Q: The target is a bacterial TetR-family transcriptional regulator: MLDRDTVLTATERVLRRHGPAKANVVDVARELGVSHAAVYRHFASKSDLREAVVRRWLGNARDELAEITRSAQPPADRLRSWLTALFEVKRAAVDEDSELFATFGLLAAESGSAPSEHVADLLAQLTGIITDGVSSGAFAAGDPEATARAVFDATAVFHHPAHATHWSRPGTEARLAAVCDLVLAGLRT

The starting minibinder is: SPLRFSSPEEAVAFLRRYAAELAADRDNKASRYKLRAVERFLKKFEDGVPGAIEHAEAVLYFMQ

Folding the sequences together gives this model.
């Protein structure tokens, strides 16, 4: 039985092999060797299909990071792990397939609120870690949301792709660790 | 590249500069796709779409 995930995986193959113009119901059905109706059961239009594949692409990293927020680690360890994982996810995405990465960027630019929602969710995850630290006595932060924004901004050199050309240079991991040390020194009671 | 734009004017100025850089690198498919995305951002500003700044910021966080 054809499911949504199978259709979206085929859409990614079409994007990779043929580019963004071919991310539509007809061409995806051809890729899968199924009827157009089989794909239409899951996605009513080209626009719905493209929006869904963008949401899945953005969500993969988000879901991985969300697992860290729920771990049994102390809040300081969770914060360091979360920032480190965010760096690793962003570096891997940029390194693996720059053409496909740019293709998803174009689809995201055409989408509605999906990119903004996912940035907001990342900040919510970080806020959650800081809130847990305040609740447990590990952190001092009068406004966890504002603090999360400050931490996100302060570490942006390690996760905003504008800085990606520097992420493969020797010592980058040590520099991230040093920035995390400063952030934690500012938060700890 | 700023994480957040201070104004629509700053955003448009940045996006036009970025578009020029991408256009100069036209032989690269990735640069051509990014250029089309930047054109989408600029269109939203031209059309006065609410939230154009926030949308551009968010997409650039995943694209640039």

How does it sit?

A: The binder's second helix lies along the target helix running from E99 to E110. Its third helix covers target A108, A109 and P115, and reaches toward W57, K90 and H159. Loops at both ends of the binder also touch the target. All structures and effects on binding described here are computed, not measured.

Q: What does A37H+R40H+Y61L do to the binder?

A: Predicted affinity is far lower, with no reliable placement. In the starting design, A37 rests on target L106, R40 pairs with target E110, and Y61 hydrogen-bonds to target H159. Leucine cannot make that bond and histidine may crowd position 37, but their effects cannot be separated.

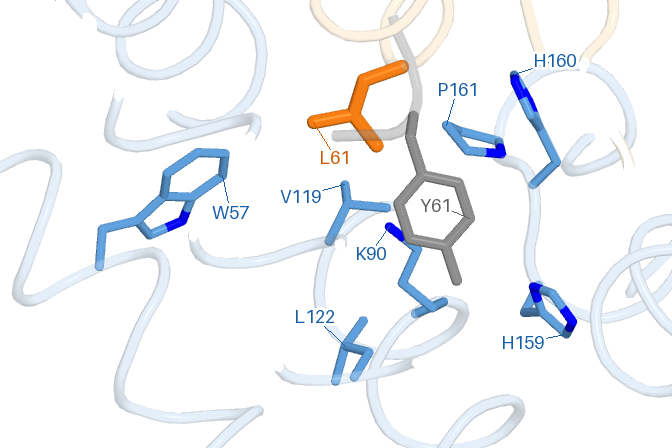
Y61L overlaid on the earlier pose, with the old side chain gray, the new one orange, and target residues including K90 and H159 blue. Throughout, dashed lines are the polar contacts of just the one model drawn; the text goes by what most predictions agree on, which may be fewer bonds.

Q: What about V59L alone?

A: This mutant is a far poorer predicted binder. V59, on the third helix, fits against target A108, A109 and P115. Leucine is also hydrophobic yet yields no dependable pose, suggesting little room for a longer side chain.

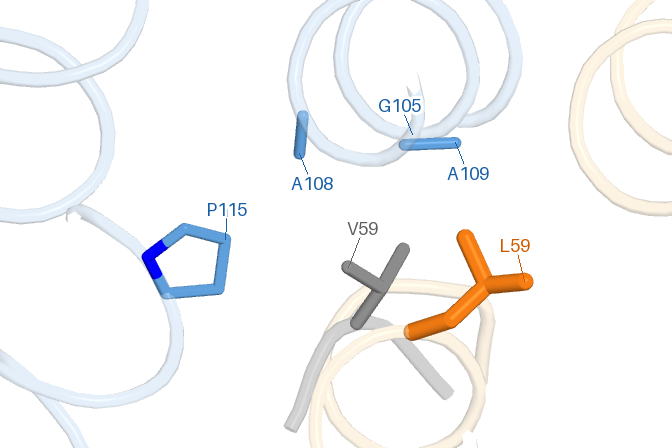
V59L overlaid on the earlier pose, near target A108, A109 and P115.

Q: And E54D+A58I?

A: Predicted affinity is much lower, and the placement is uncertain. On the third helix, E54 only grazes target S116, while A58 sits against target P115 and S116. Branched isoleucine may push the surfaces apart, though E54D could contribute.

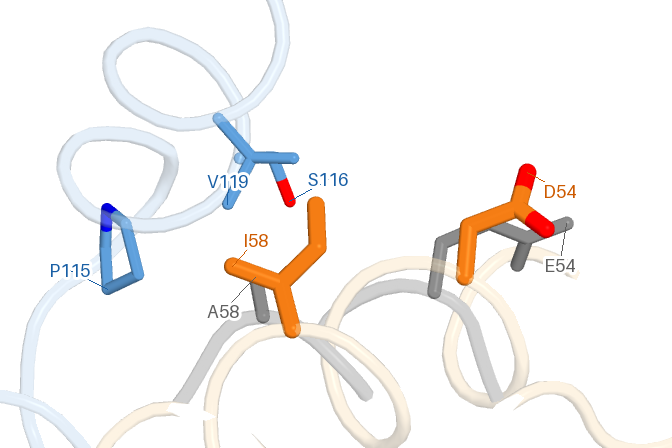
E54D+A58I overlaid on the earlier pose, beside target P115 and S116.

Q: How does V59D+L60S fare?

A: It is a much poorer predicted binder, without a settled pose. Aspartate would put a charge against nonpolar target A108, A109 and P115, which is probably costly. Serine also replaces a leucine that skims target H160 and P161.

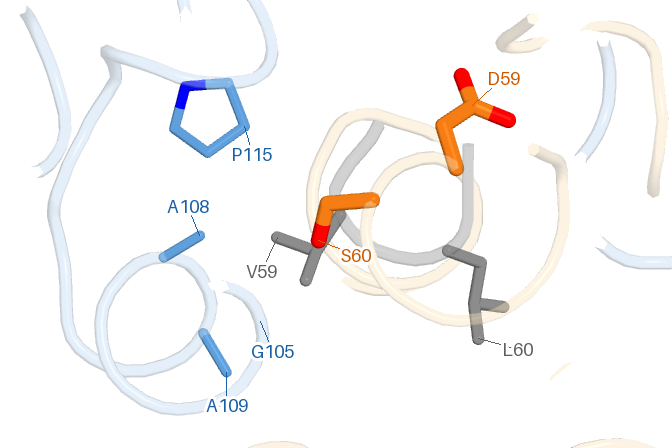
V59D+L60S overlaid on the earlier pose, with target A108, A109 and P115.

Q: What happens with L3A+A58I?

A: Predicted affinity is far lower, and no clear pose emerges. Alanine shortens a loop residue that lies against target D153, A156 and H160. Both mutants containing A58I fare badly, consistent with crowding near target P115, although neither isolates it.

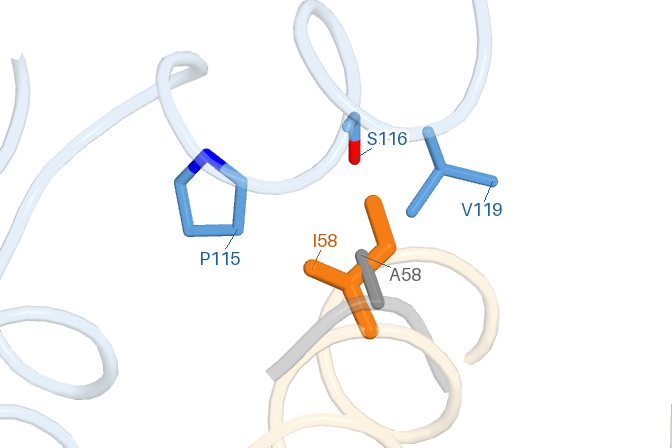
A58I overlaid on the earlier pose, near target P115, S116 and V119.

Q: What does Y61W do?

A: It makes a far poorer predicted binder. Y61, on the third helix, nestles among target K90, F152, H159 and H160, hydrogen-bonding to H159 and, through its backbone, to K90. Tryptophan gives no trustworthy placement, perhaps because it is bulkier and lacks the hydroxyl.

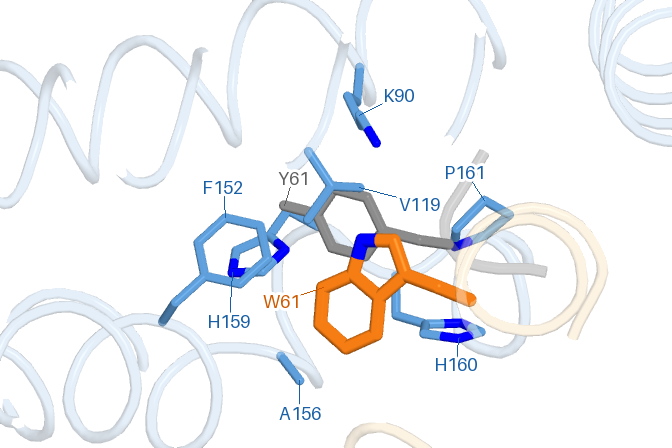
Y61W among target K90, F152, H159 and H160.

Q: And R36V+F41V?

A: Predicted affinity is much lower, so the starting design remains the incumbent. R36 contacts target L106 and F41 contacts target A109, but the mutant cannot be placed reliably. Valines reach less far and favor helices less, which may unsettle the second helix.

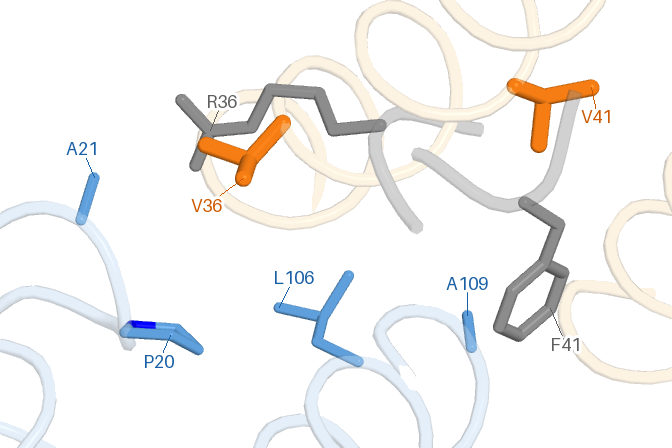
R36V+F41V with target L106 and A109.

Q: How does R36Q+F62L compare?

A: It is a better predicted binder and becomes the incumbent. Q36 still touches target L106, now joined by binder R40. On the third helix, L62 keeps target W57 and L58 while trading H118 and V119 for P115. Less charge beside a leucine, or less bulk at 62, could be responsible.

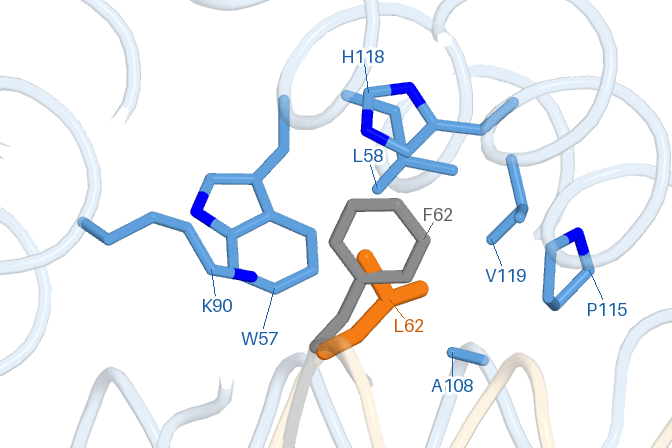
F62L amid target W57, L58, P115, H118 and V119.

Q: What about L3V+R4D+Q36R?

A: Predicted affinity is lower than the incumbent's. V3 only brushes target H160, and binder R40 loses target L106, which the restored R36 touches. D4 removes a like-charge encounter with target R149 but finds no lasting partner. The lost packing may outweigh any electrostatic relief.

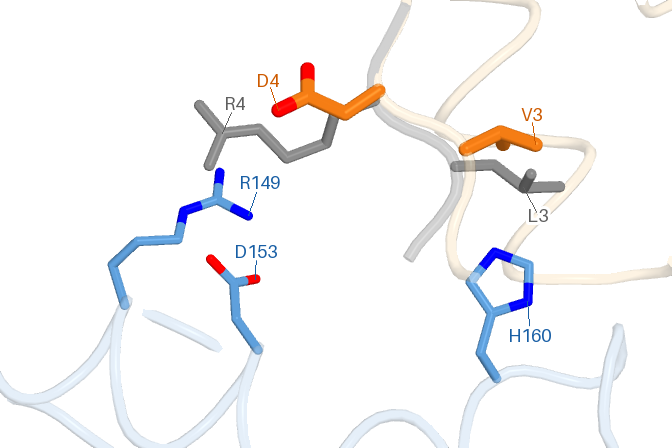
L3V+R4D near target R149, D153 and H160.

Q: And R40V by itself?

A: Predicted affinity is higher, and the substitution carries forward. Arginine on the second helix touches target L106 and forms a salt bridge with E110, whereas valine rests against target A109 and E110. Compact nonpolar packing seems worth more here than the charge pair.

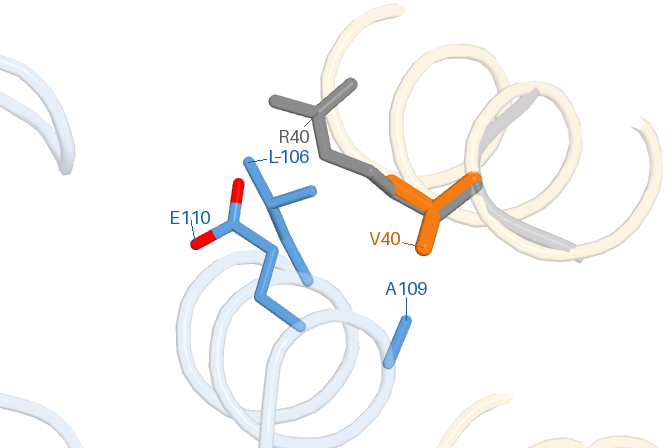
R40V beside target L106, A109 and E110.

Q: What comes of K29H+A37M+V40M?

A: The mutant is a far poorer predicted binder. H29 swaps a salt bridge with target E99 for a hydrogen bond. M37 spreads from target L106 onto G105 and A109, M40 keeps valine's partners, and new contacts appear elsewhere. The contacts do not explain so large a drop.

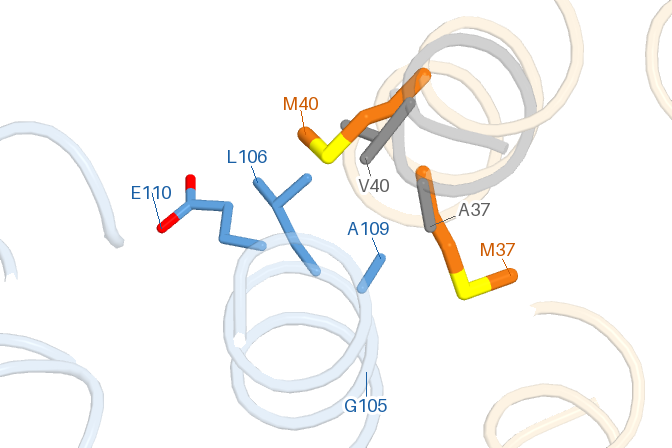
A37M+V40M with target G105, L106, A109 and E110.

Q: How about L3R+F41Y+V59M?

A: Predicted affinity is lower. Y41 stays on target A109, but R3 loses target D153 and A156, and M59 leaves target A108 and A109, scarcely reaching P115. Binder H55 also loses its hydrogen bond to target A109, and binder K29 its salt bridge. A poor fit at 59 would agree with V59L.

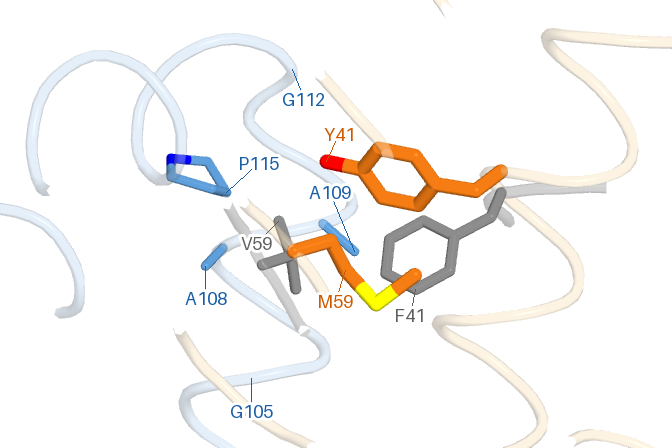
F41Y+V59M near target A108, A109 and P115.

Q: What does F41L+L62Q+Q64M give?

A: It gives a better predicted binder, the new incumbent. L41 keeps target A109, Q62 keeps target L58 but loses P115, and terminal M64 adds target H160 to A162. Binder K44 gains hydrogen bonds to the target backbone at A109 and S111, and binder A30 meets target S98. These gains may outweigh losing the K29 salt bridge and Y33 contact with target E99, but no single substitution can be credited.

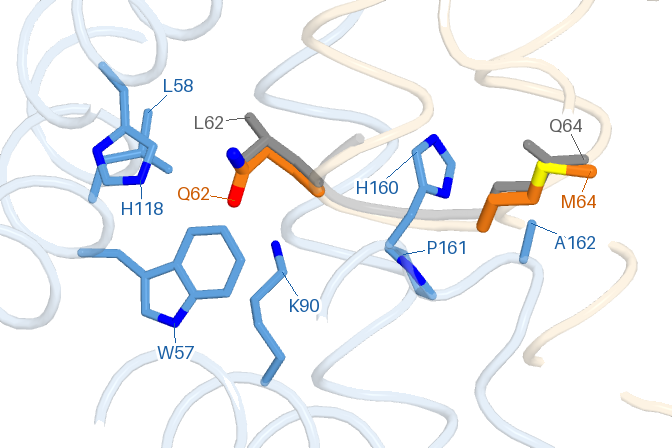
L62Q+Q64M with target L58, H160 and A162.

Q: And A30I+Y33I?

A: Predicted affinity is about the same, so the incumbent stays. On the second helix, I30 adds target E99 to S98, while I33 keeps target A102 and exchanges P20 and T103 for L106. Binder K29 regains its salt bridge. Gains and losses may cancel.

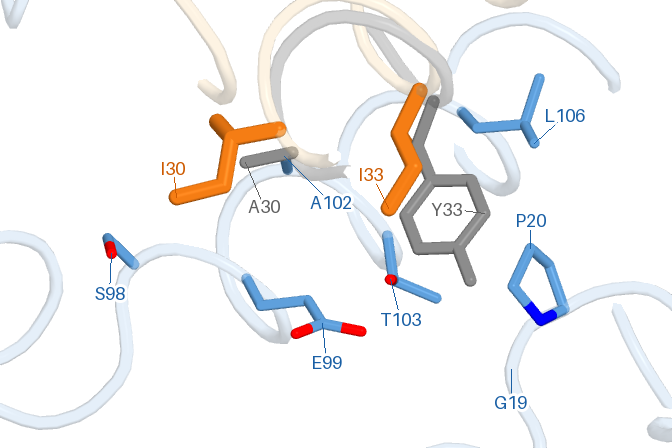
A30I+Y33I near target P20, S98, E99, A102 and L106.

Q: What is the effect of Y33R+Y61D?

A: Predicted affinity is far lower, with no credible pose. Charged residues replace both Y33, against target P20, A102 and T103, and Y61. Aspartate might seem suited to target K90, but it probably cannot fill the ring's space beside target F152 and H159.

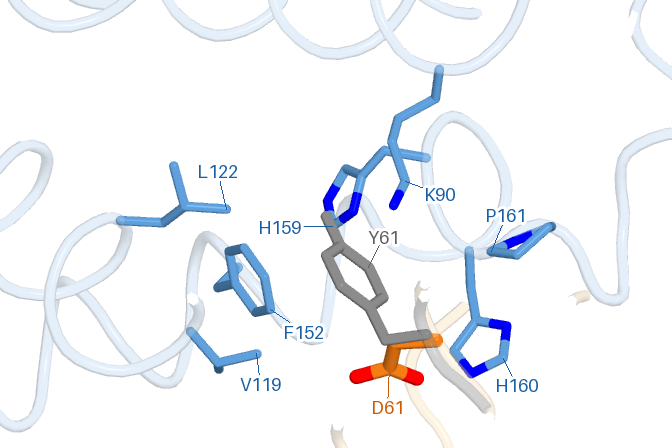
Y61D overlaid on the earlier pose, among target K90, F152 and H159.

Q: How does V40Y+H55V do?

A: It is a much poorer predicted binder. In the incumbent, V40 meets target A109 and E110, while H55 on the third helix hydrogen-bonds to the target backbone at A109 and S111. Neither replacement holds a stable contact, and other second-helix contacts disappear. Added bulk, lost hydrogen bonds or both may displace the binder.

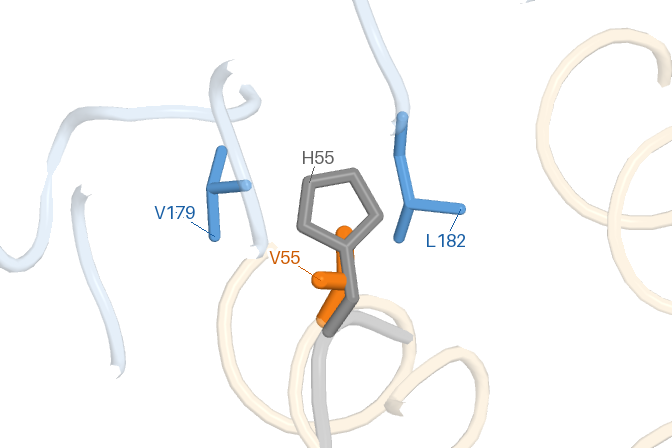
H55V with the old binder overlaid on the new pose, showing target V179 and L182.

Q: What about Q62T?

A: Predicted affinity is essentially unchanged, and the incumbent stays. Threonine touches target L58 as glutamine does, and binder Y61 adds target V119. Either polar side chain appears acceptable here.

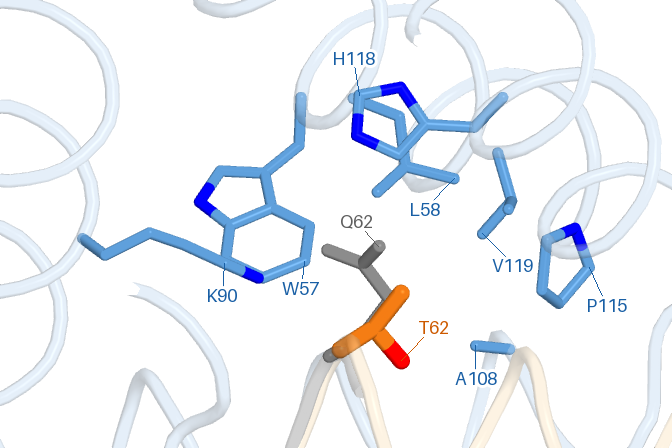
Q62T with target W57, L58 and V119.

Q: Which design ranks highest overall?

A: The one carrying R36Q+R40V+F41L+F62Q+Q64M, a far better predicted binder than the start, with a confidently modelled interface: SPLRFSSPEEAVAFLRRYAAELAADRDNKASRYKLQAVEVLLKKFEDGVPGAIEHAEAVLYQMM

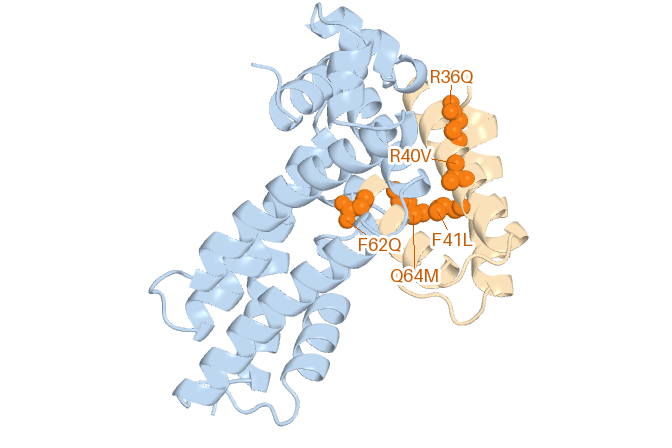
The final complex, with the target pale blue, the binder pale orange, and side chains that differ from the start as orange spheres.

Q: What does this target want from a binder?

A: The predictions favor two helices fitted closely around target L106, A109 and P115. The clearest preferences, from single substitutions, are valine at binder position 59, tyrosine at 61 for packing and hydrogen bonding at target H159, and valine over arginine at 40.

Less directly, they support small side chains at binder positions 37 and 58, leucine at 3, and K44 and H55 bonding to the target backbone. Binder Q36, L41 and M64 belong to favorable combinations, while position 62 need not be aromatic. Salt bridges to target E99 and E110 appear dispensable.

The predictions disfavor longer or charged side chains at 59, replacing Y61, and probably extra bulk at 37 or 58. Close fit seems to count for more than added contacts.